Fitting a Minibinder to a Charged Enzyme Surface

A surface rich in lysine, arginine and glutamate poses a chemical problem: water already solvates these groups well, so a binder must offer well-placed partners to repay the cost of displacing it. The site considered here, on bacterial bis(5'-nucleosyl)-tetraphosphatase (symmetrical), was of this kind. All structures and changes in binding were computational predictions, and none was measured in a laboratory.

Target sequence: MSEIEKMVREFTESRLSATRLEHVRRVVETIETVATARDLDVIQARTAAWLHDAAKEEKKGSFKDLVERGEIEIDDETFETPKLWHGFHAAYWGRTKFAIDNEDLLEAVRYHPTGAPGMSDYGQALFIADYCEPGREIPGTAEIVETAKSDLNAAALRVVEEKIRYVRENKGKEPHSRSIAYRKWLIDGQSN

Starting minibinder, 64 residues: HLTREEQLARLEAHYERTVRAWRAEEEAARAAGRAEDPDVREYDADDLGDAADDYRYWRRQILK

Folding the sequences together gives this model.
């Protein structure tokens, strides 16, 4: 285990309740499976997974202060959606607490709740693993993980479409526009 | 692999475990703090609501 991954893991273990920490552990295991099959840097993938929810239990006021001071840049739609803030907050910690300058890793963490057009393979792998970790008990996710081993875009497309459908059918509203744009980006990429 | 009945049983067990875990955390925070942190209470209420929404949605999908 690299020193950076160890530091991020220990930090996250100190920040989260047991329930959320078990989710993070399962995401780490799931992203490792995908990253190994895709010949990604497993240390980088696991580090993103350890970091992704580190800020999940942070006070909303702390995030707002960082935004107001200009330390975190955020679009208006996301600022109106506090459930998405932890990705931006964790990415900020990746840079400021751990000196991570790898933008693929920071981007993966920042946008993991919605996806984003143009995400690297690490961002796609984290997006898939966060949804598909077996503790969620979502039907069909083992098949999605198998698909991810050979086709990250196809797996990510299934995940974003299921998340969009969930919001529309179960919450009766439109999902964040970044997820809509991510779906379009993935569809446009299938024909290339 | 899993039958519809097996999928439902796993979903129901998962929901019950999730609710138990979040209620136990809520009780522990109350007992330890007495003067409850508003941010902690808001997170607990959101998590229980999300768990219920997830359960209803996935049960409906399995039963289709």
């Amino acid at each position: 285990m690299s020193e950076i991954e160890k530091m991020v893991r220990e930090f996250t273990e100190s920040r989260l309740s047991a329930t959320r920490l078990e989710h993070v552990r399962r995401v780490v295991e799931t992203i490792e499976t995908v990253a190994t099959a895709r010949d990604l840097d497993v240390i980088q993938a696991r580090t993103a997974a350890w970091l992704h929810d580190a800020a999940k239990e942070e006070k909303k006021g702390s995030f707002k202060d960082l935004v107001e001071r200009g330390e975190i840049e955020i679009d208006d739609e996301t600022f109106e959606t506090p459930k998405l803030w932890h990705g931006f907050h964790a990415a900020y910690w990746g840079r400021t607490k751990f000196a991570i300058d790898n933008e693929d890793l920071l981007e993966a963490v920042r946008y993991h709740p919605t996806g984003a057009p143009g995400m690297s393979d690490y961002g796609q792998a984290l997006f898939i693993a966060d949804y598909c970790e077996p503790g969620r008990e979502i039907p069909g996710t083992a098949e999605i993980v198998e698909t991810a081993k050979s086709d990250l875009n196809a797996a990510a497309l299934r995940v974003v479409e299921e998340k969009i459908r969930y919001v529309r059918e179960n919450k009766g509203k439109e999902p964040h526009s970044r997820s809509i744009a991510y779906r379009k980006w993935l569809i446009d990429g299938q024909s290339n | 692999h899993l039958t519809r009945e097996e999928q439902l049983a796993r979903l129901e067990a998962h929901y019950e475990r999730t609710v138990r875990a979040w209620r136990a955390e809520e009780e522990a925070a109350r007992a330890a703090g007495r003067a409850e942190d508003p941010d902690v209470r808001e997170y607990d209420a959101d998590d229980l609501g999300d768990a219920a929404d997830d359960y209803r949605y996935w049960r409906r999908q399995i039963l289709k």

In the starting model, the binder's first helix faced target Thr19, Arg20 and the region around Glu137. Its second helix ran past target Lys59, Lys60 and Lys83 toward Tyr166 and Pro139. Each candidate was made from, and compared with, the best design so far.

1. The binder's second helix received threonine in place of Asp50, which formed salt bridges with target Lys83 and Lys171, and phenylalanine in place of Ile62, which rested on target Pro139. As a result, much predicted affinity was lost. No reliable bound arrangement emerged. Removing a carboxylate between two lysines was a plausible cause, although the substitutions were not tested separately.

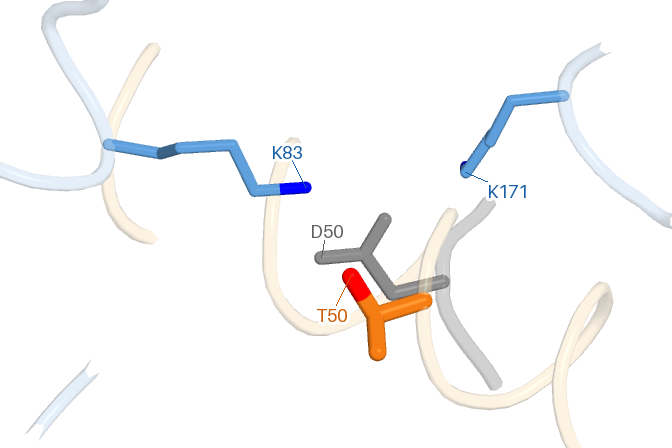
Threonine in place of binder Asp50 near target Lys83 and Lys171, with the old side chain gray, the new one orange and target residues blue. These views use one predicted model apiece and draw its polar contacts as dashes; the text counts only contacts that most of the models share.

2. The binder was changed by tyrosine in place of first-helix Leu11, which grazed target Glu137, and arginine in place of Ile62, beside target Pro139. Severe impairment of predicted binding followed. The complex was too uncertain for contacts to explain why.

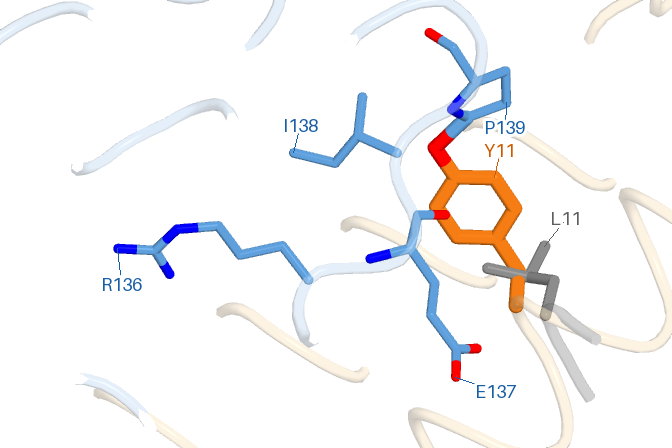
Tyrosine in place of binder Leu11, near target Arg136 through Pro139.

3. The first helix took valine in place of Leu11, arginine in place of His14 and leucine in place of Ala21. Leu11 and Ala21 had brushed target Glu137 and Thr19, respectively; His14 had hydrogen-bonded to the target's Gly135 backbone and lain against Arg136 and Glu137. For predicted binding, the combination was harmful. Without a dependable model, no single substitution could be blamed.

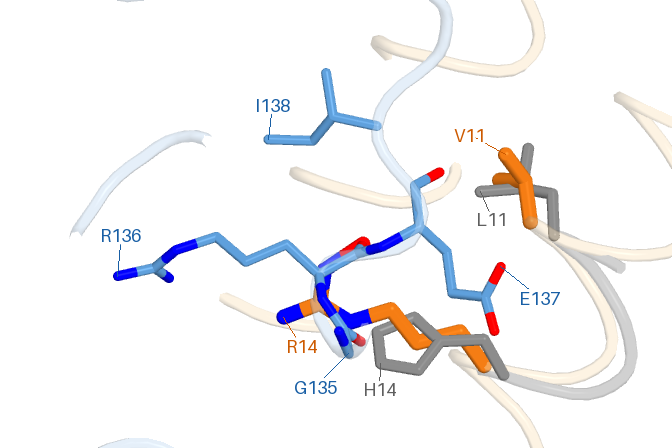
Arginine in place of binder His14 and valine in place of Leu11, near target Gly135 through Ile138.

4. This candidate carried tryptophan in place of second-helix Tyr43, which lay against target Glu57 and hydrogen-bonded to the Glu58 backbone. Against the best design so far, its predicted binding was about equivalent, and tyrosine stayed. Tryptophan preserved both interactions and also reached target Lys60, suggesting room for a larger ring but little reward.

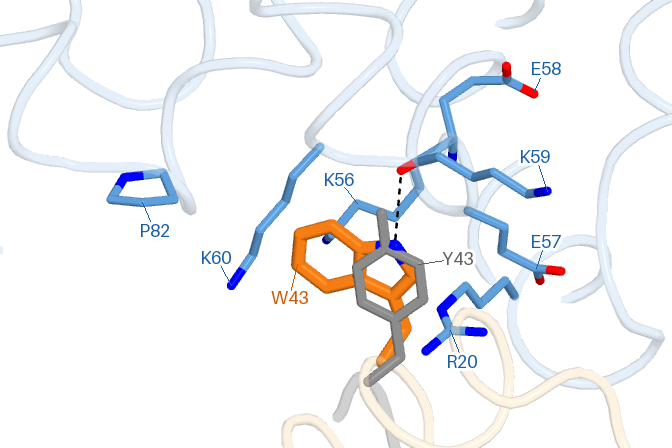
Tryptophan in place of binder Tyr43, near target Glu57, Glu58 and Lys60.

5. The second helix received aspartate in place of both Tyr43 and Tyr57, and tyrosine in place of Trp58. On the target, these rings had respectively contacted Glu57 and Glu58; Arg165, Tyr166 and Asn170; and Ile138 and Pro139. Predicted affinity fell sharply as a result. The binder could not be placed reliably, perhaps because so much aromatic surface had gone.

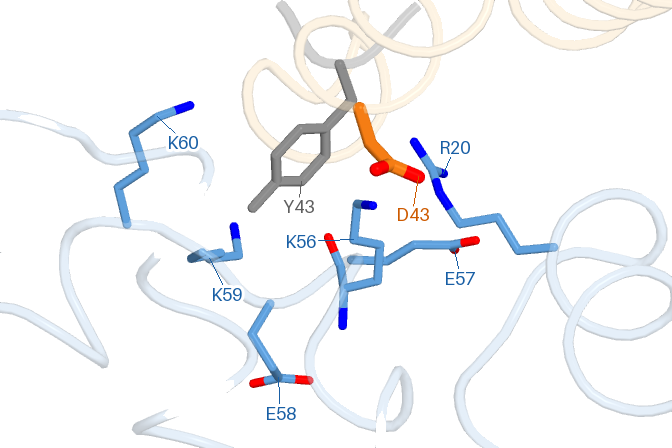
Aspartate in place of binder Tyr43, laid onto the earlier design's pose, near target Lys56 through Lys60.

6. The binder took arginine in place of Tyr43, tyrosine in place of Asp53 and methionine in place of Tyr57. Asp53 had paired with target Lys171, while the tyrosines had leaned on target Glu57 and Tyr166. What followed was a large impairment of modelled binding. No trustworthy contacts emerged, but losing two rings and a charge pair may have contributed.

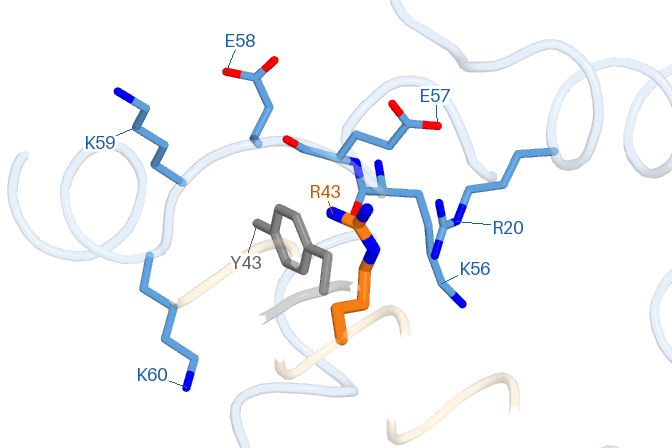
Arginine in place of binder Tyr43, near target Arg20 and Lys56 through Lys60.

7. The first helix received aspartate in place of Glu25, which hydrogen-bonded to target Thr19. For predicted binding, this was highly beneficial, and the candidate became the best design so far. Asp25 nestled against target Ser17 and Thr19, hydrogen-bonding to both and to the Thr19 backbone; the binder's Ala21 backbone also bonded to Thr19. Being one methylene shorter probably let the carboxylate fit the start of this target helix, where backbone amides need partners. That apparently outweighed losing three interactions: binder Arg10, His14 and Ile62 with target Glu137, Gly135 and Pro139, respectively.

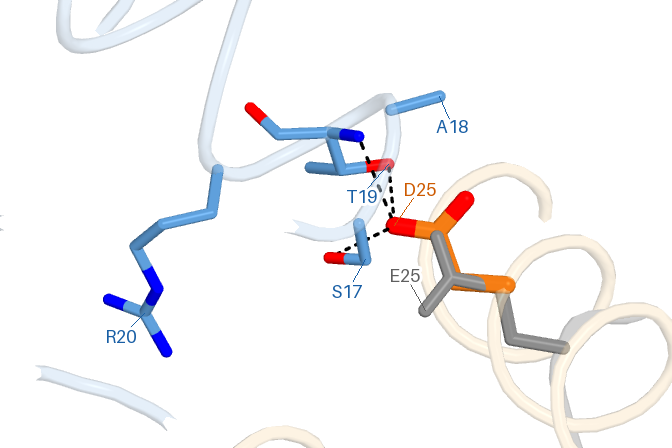
Aspartate in place of binder Glu25, near target Ser17 through Arg20.

8. This candidate carried threonine in place of Asp25, isoleucine in place of Asp50 and proline in place of Arg56. Asp25 had engaged target Ser17 and Thr19, Asp50 had paired with target Lys83, and Arg56 had lacked a steady partner. Compared with the best design so far, it was predicted to be far worse. Its placement was uncertain; both the missing carboxylates and a helix-disrupting proline were plausible causes.

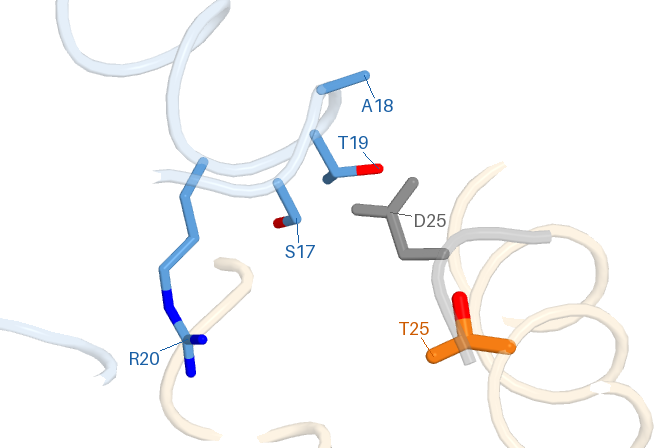
Threonine in place of binder Asp25, near target Ser17 through Arg20.

9. The first helix took glutamine in place of Trp22, which covered target Thr19 and Arg20. As a result, predicted affinity was lost. Gln22 only grazed Thr19, although binder Glu42 gained packing against target Lys60. A polar amide may have been poorly suited to the nonpolar parts of the target's threonine and arginine.

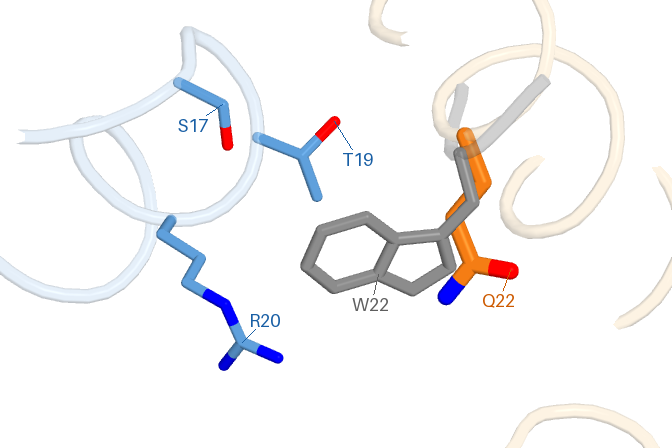
Glutamine in place of binder Trp22, near target Ser17, Thr19 and Arg20.

10. The binder was changed by valine in place of Trp22, again removing the ring from target Thr19 and Arg20. Essentially no net effect on predicted binding followed, and tryptophan stayed. Valine, like glutamine, scarcely reached Thr19, so contacts did not explain their difference. Nonpolar character perhaps mattered more than size.

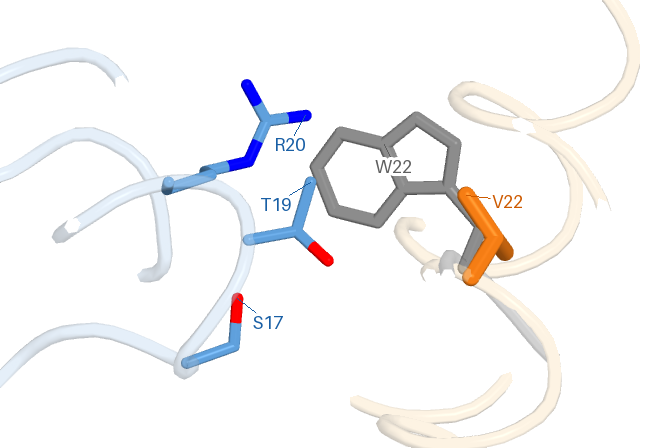
Valine in place of binder Trp22, near target Ser17, Thr19 and Arg20.

11. This candidate combined lysine in place of Arg10, leucine in place of Ala35 and glutamate in place of Asp47. Arg10 had skimmed target Glu137, loop residue Ala35 had made no lasting contact, and second-helix Asp47 had paired with target Arg20. For predicted binding, the set was beneficial, and all three were carried forward. Glu47 kept the salt bridge, while Lys10 and Leu35 had no steady target partners. The longer acid possibly reached Arg20 more comfortably, but the contacts left the gain unexplained.

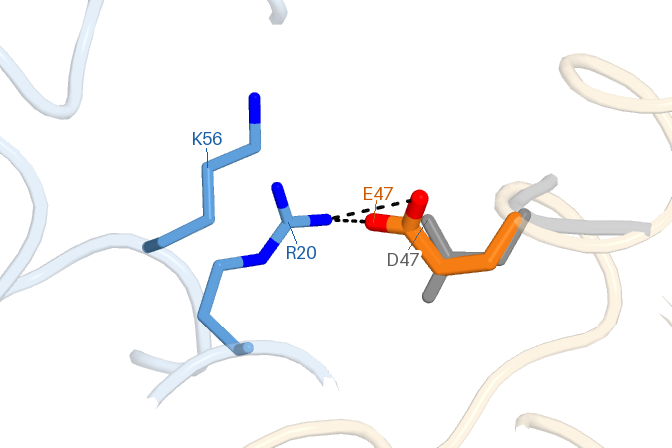
Glutamate in place of binder Asp47, near target Arg20 and Lys56.

12. The second helix received proline in place of both Glu42 and Asp54, and glycine in place of Arg60. Glu42 had brushed target Lys60, while Asp54 and Arg60 had hydrogen-bonded to target Tyr166 and Asn170, respectively. Relative to the best design so far, predicted binding was far worse. No credible complex emerged. Proline lacks a backbone amide hydrogen and glycine favors disorder, so the helix itself probably suffered.

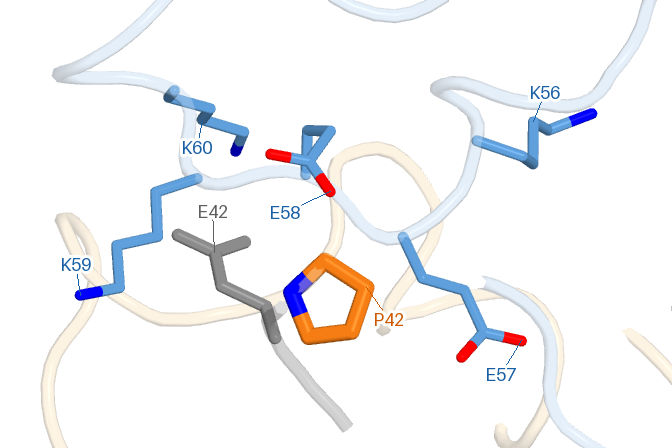
Proline in place of binder Glu42, near target Lys56 through Lys60.

13. The binder took tyrosine in place of Glu42, which lightly touched target Lys60, and tryptophan in place of Asp50, the partner of target Lys83. Computed affinity declined as a result. Tyr42 settled against target Glu57 and Trp50 against Lys83, but the salt bridge was gone. Added packing seemingly could not repay that loss, though neither substitution was isolated.

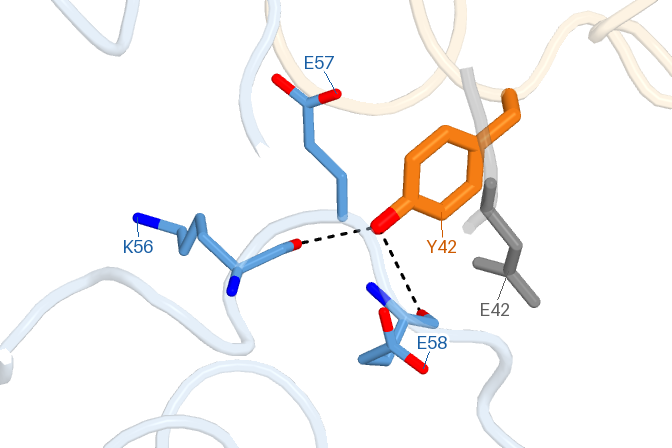
Tyrosine in place of binder Glu42, with the old binder laid onto the new pose, near target Lys56, Glu57 and Glu58.

14. The second helix was changed by phenylalanine in place of Asp44 and glutamate in place of Asp46; neither aspartate had contacted the target steadily. A large enhancement of predicted binding followed, and both substitutions were kept. Glu46 formed a salt bridge with target Lys60, presumably through its longer reach. Binder Asp37 also paired with target Lys59, and binder Arg60 bonded to the target's Glu169 backbone. Phe44 found no steady target partner but could have helped indirectly, so credit belonged to the pair.

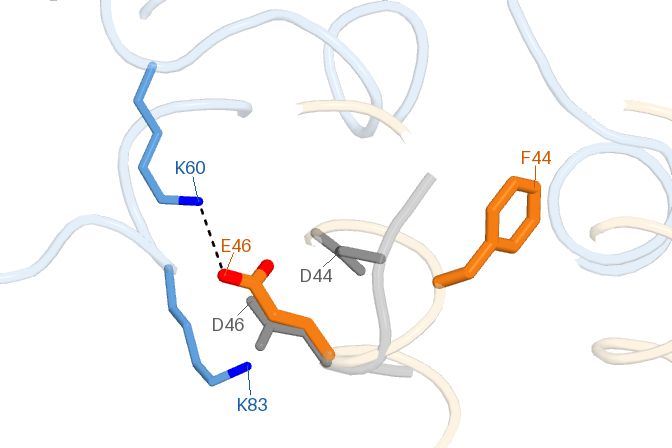
Glutamate in place of binder Asp46 and phenylalanine in place of Asp44, with target Lys60 and Lys83.

15. This candidate had phenylalanine in place of Tyr43, which by then rested on target Lys56 and Glu57. For predicted binding, the substitution was inconsequential, and it was not kept. Phe43 retained only the Glu57 contact, suggesting that the ring mattered more than its hydroxyl.

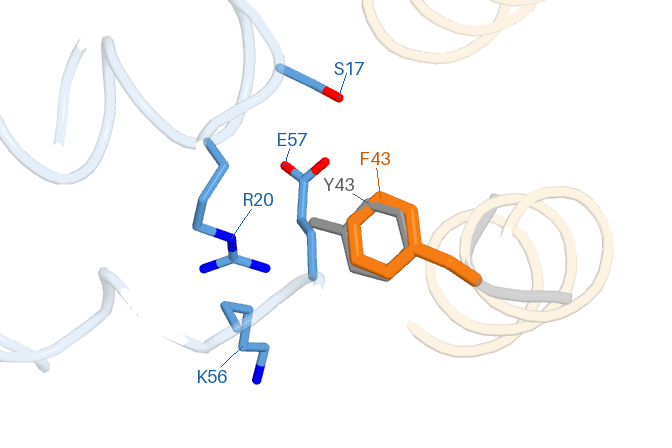
Phenylalanine in place of binder Tyr43, near target Lys56 and Glu57.

The best design overall was candidate 14, predicted to bind far better than the start. It carried the substituted residues Lys10, Asp25, Leu35, Phe44, Glu46 and Glu47.

Final sequence: HLTREEQLAKLEAHYERTVRAWRADEEAARAAGRLEDPDVREYFAEELGDAADDYRYWRRQILK

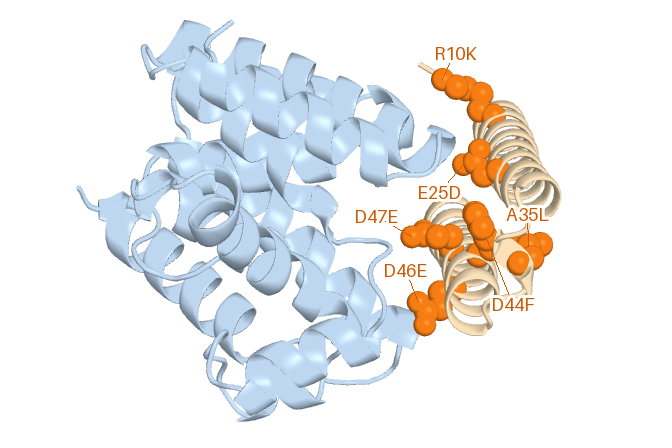
The whole final complex, with the target pale blue, the binder pale orange and side chains that differ from the start as orange spheres.

Overall, the predictions favored binder carboxylates of suitable length. The clearest case was the short Asp25 beside target Ser17 and Thr19. Binder Glu46, Glu47, Asp50 and Asp53 met target Lys60, Arg20, Lys83 and Lys171, respectively, while binder Asp37 and Asp39 shared target Lys59. The target's acidic Glu137 and Glu169 were answered by binder His14 and Arg17, and by Gln61 and Lys64.

Around these charges, the predictions favored a nonpolar residue at binder position 22 and accepted any of the aromatic rings tried at 43. Binder Asp54 and Tyr57 held target Tyr166, and binder Trp58 covered target Ile138 and Pro139, though none was tested alone. The predictions argued against glutamine at 22 and, on evidence from combined substitutions, against replacing Asp50, stripping several interface rings, or putting proline into the second helix.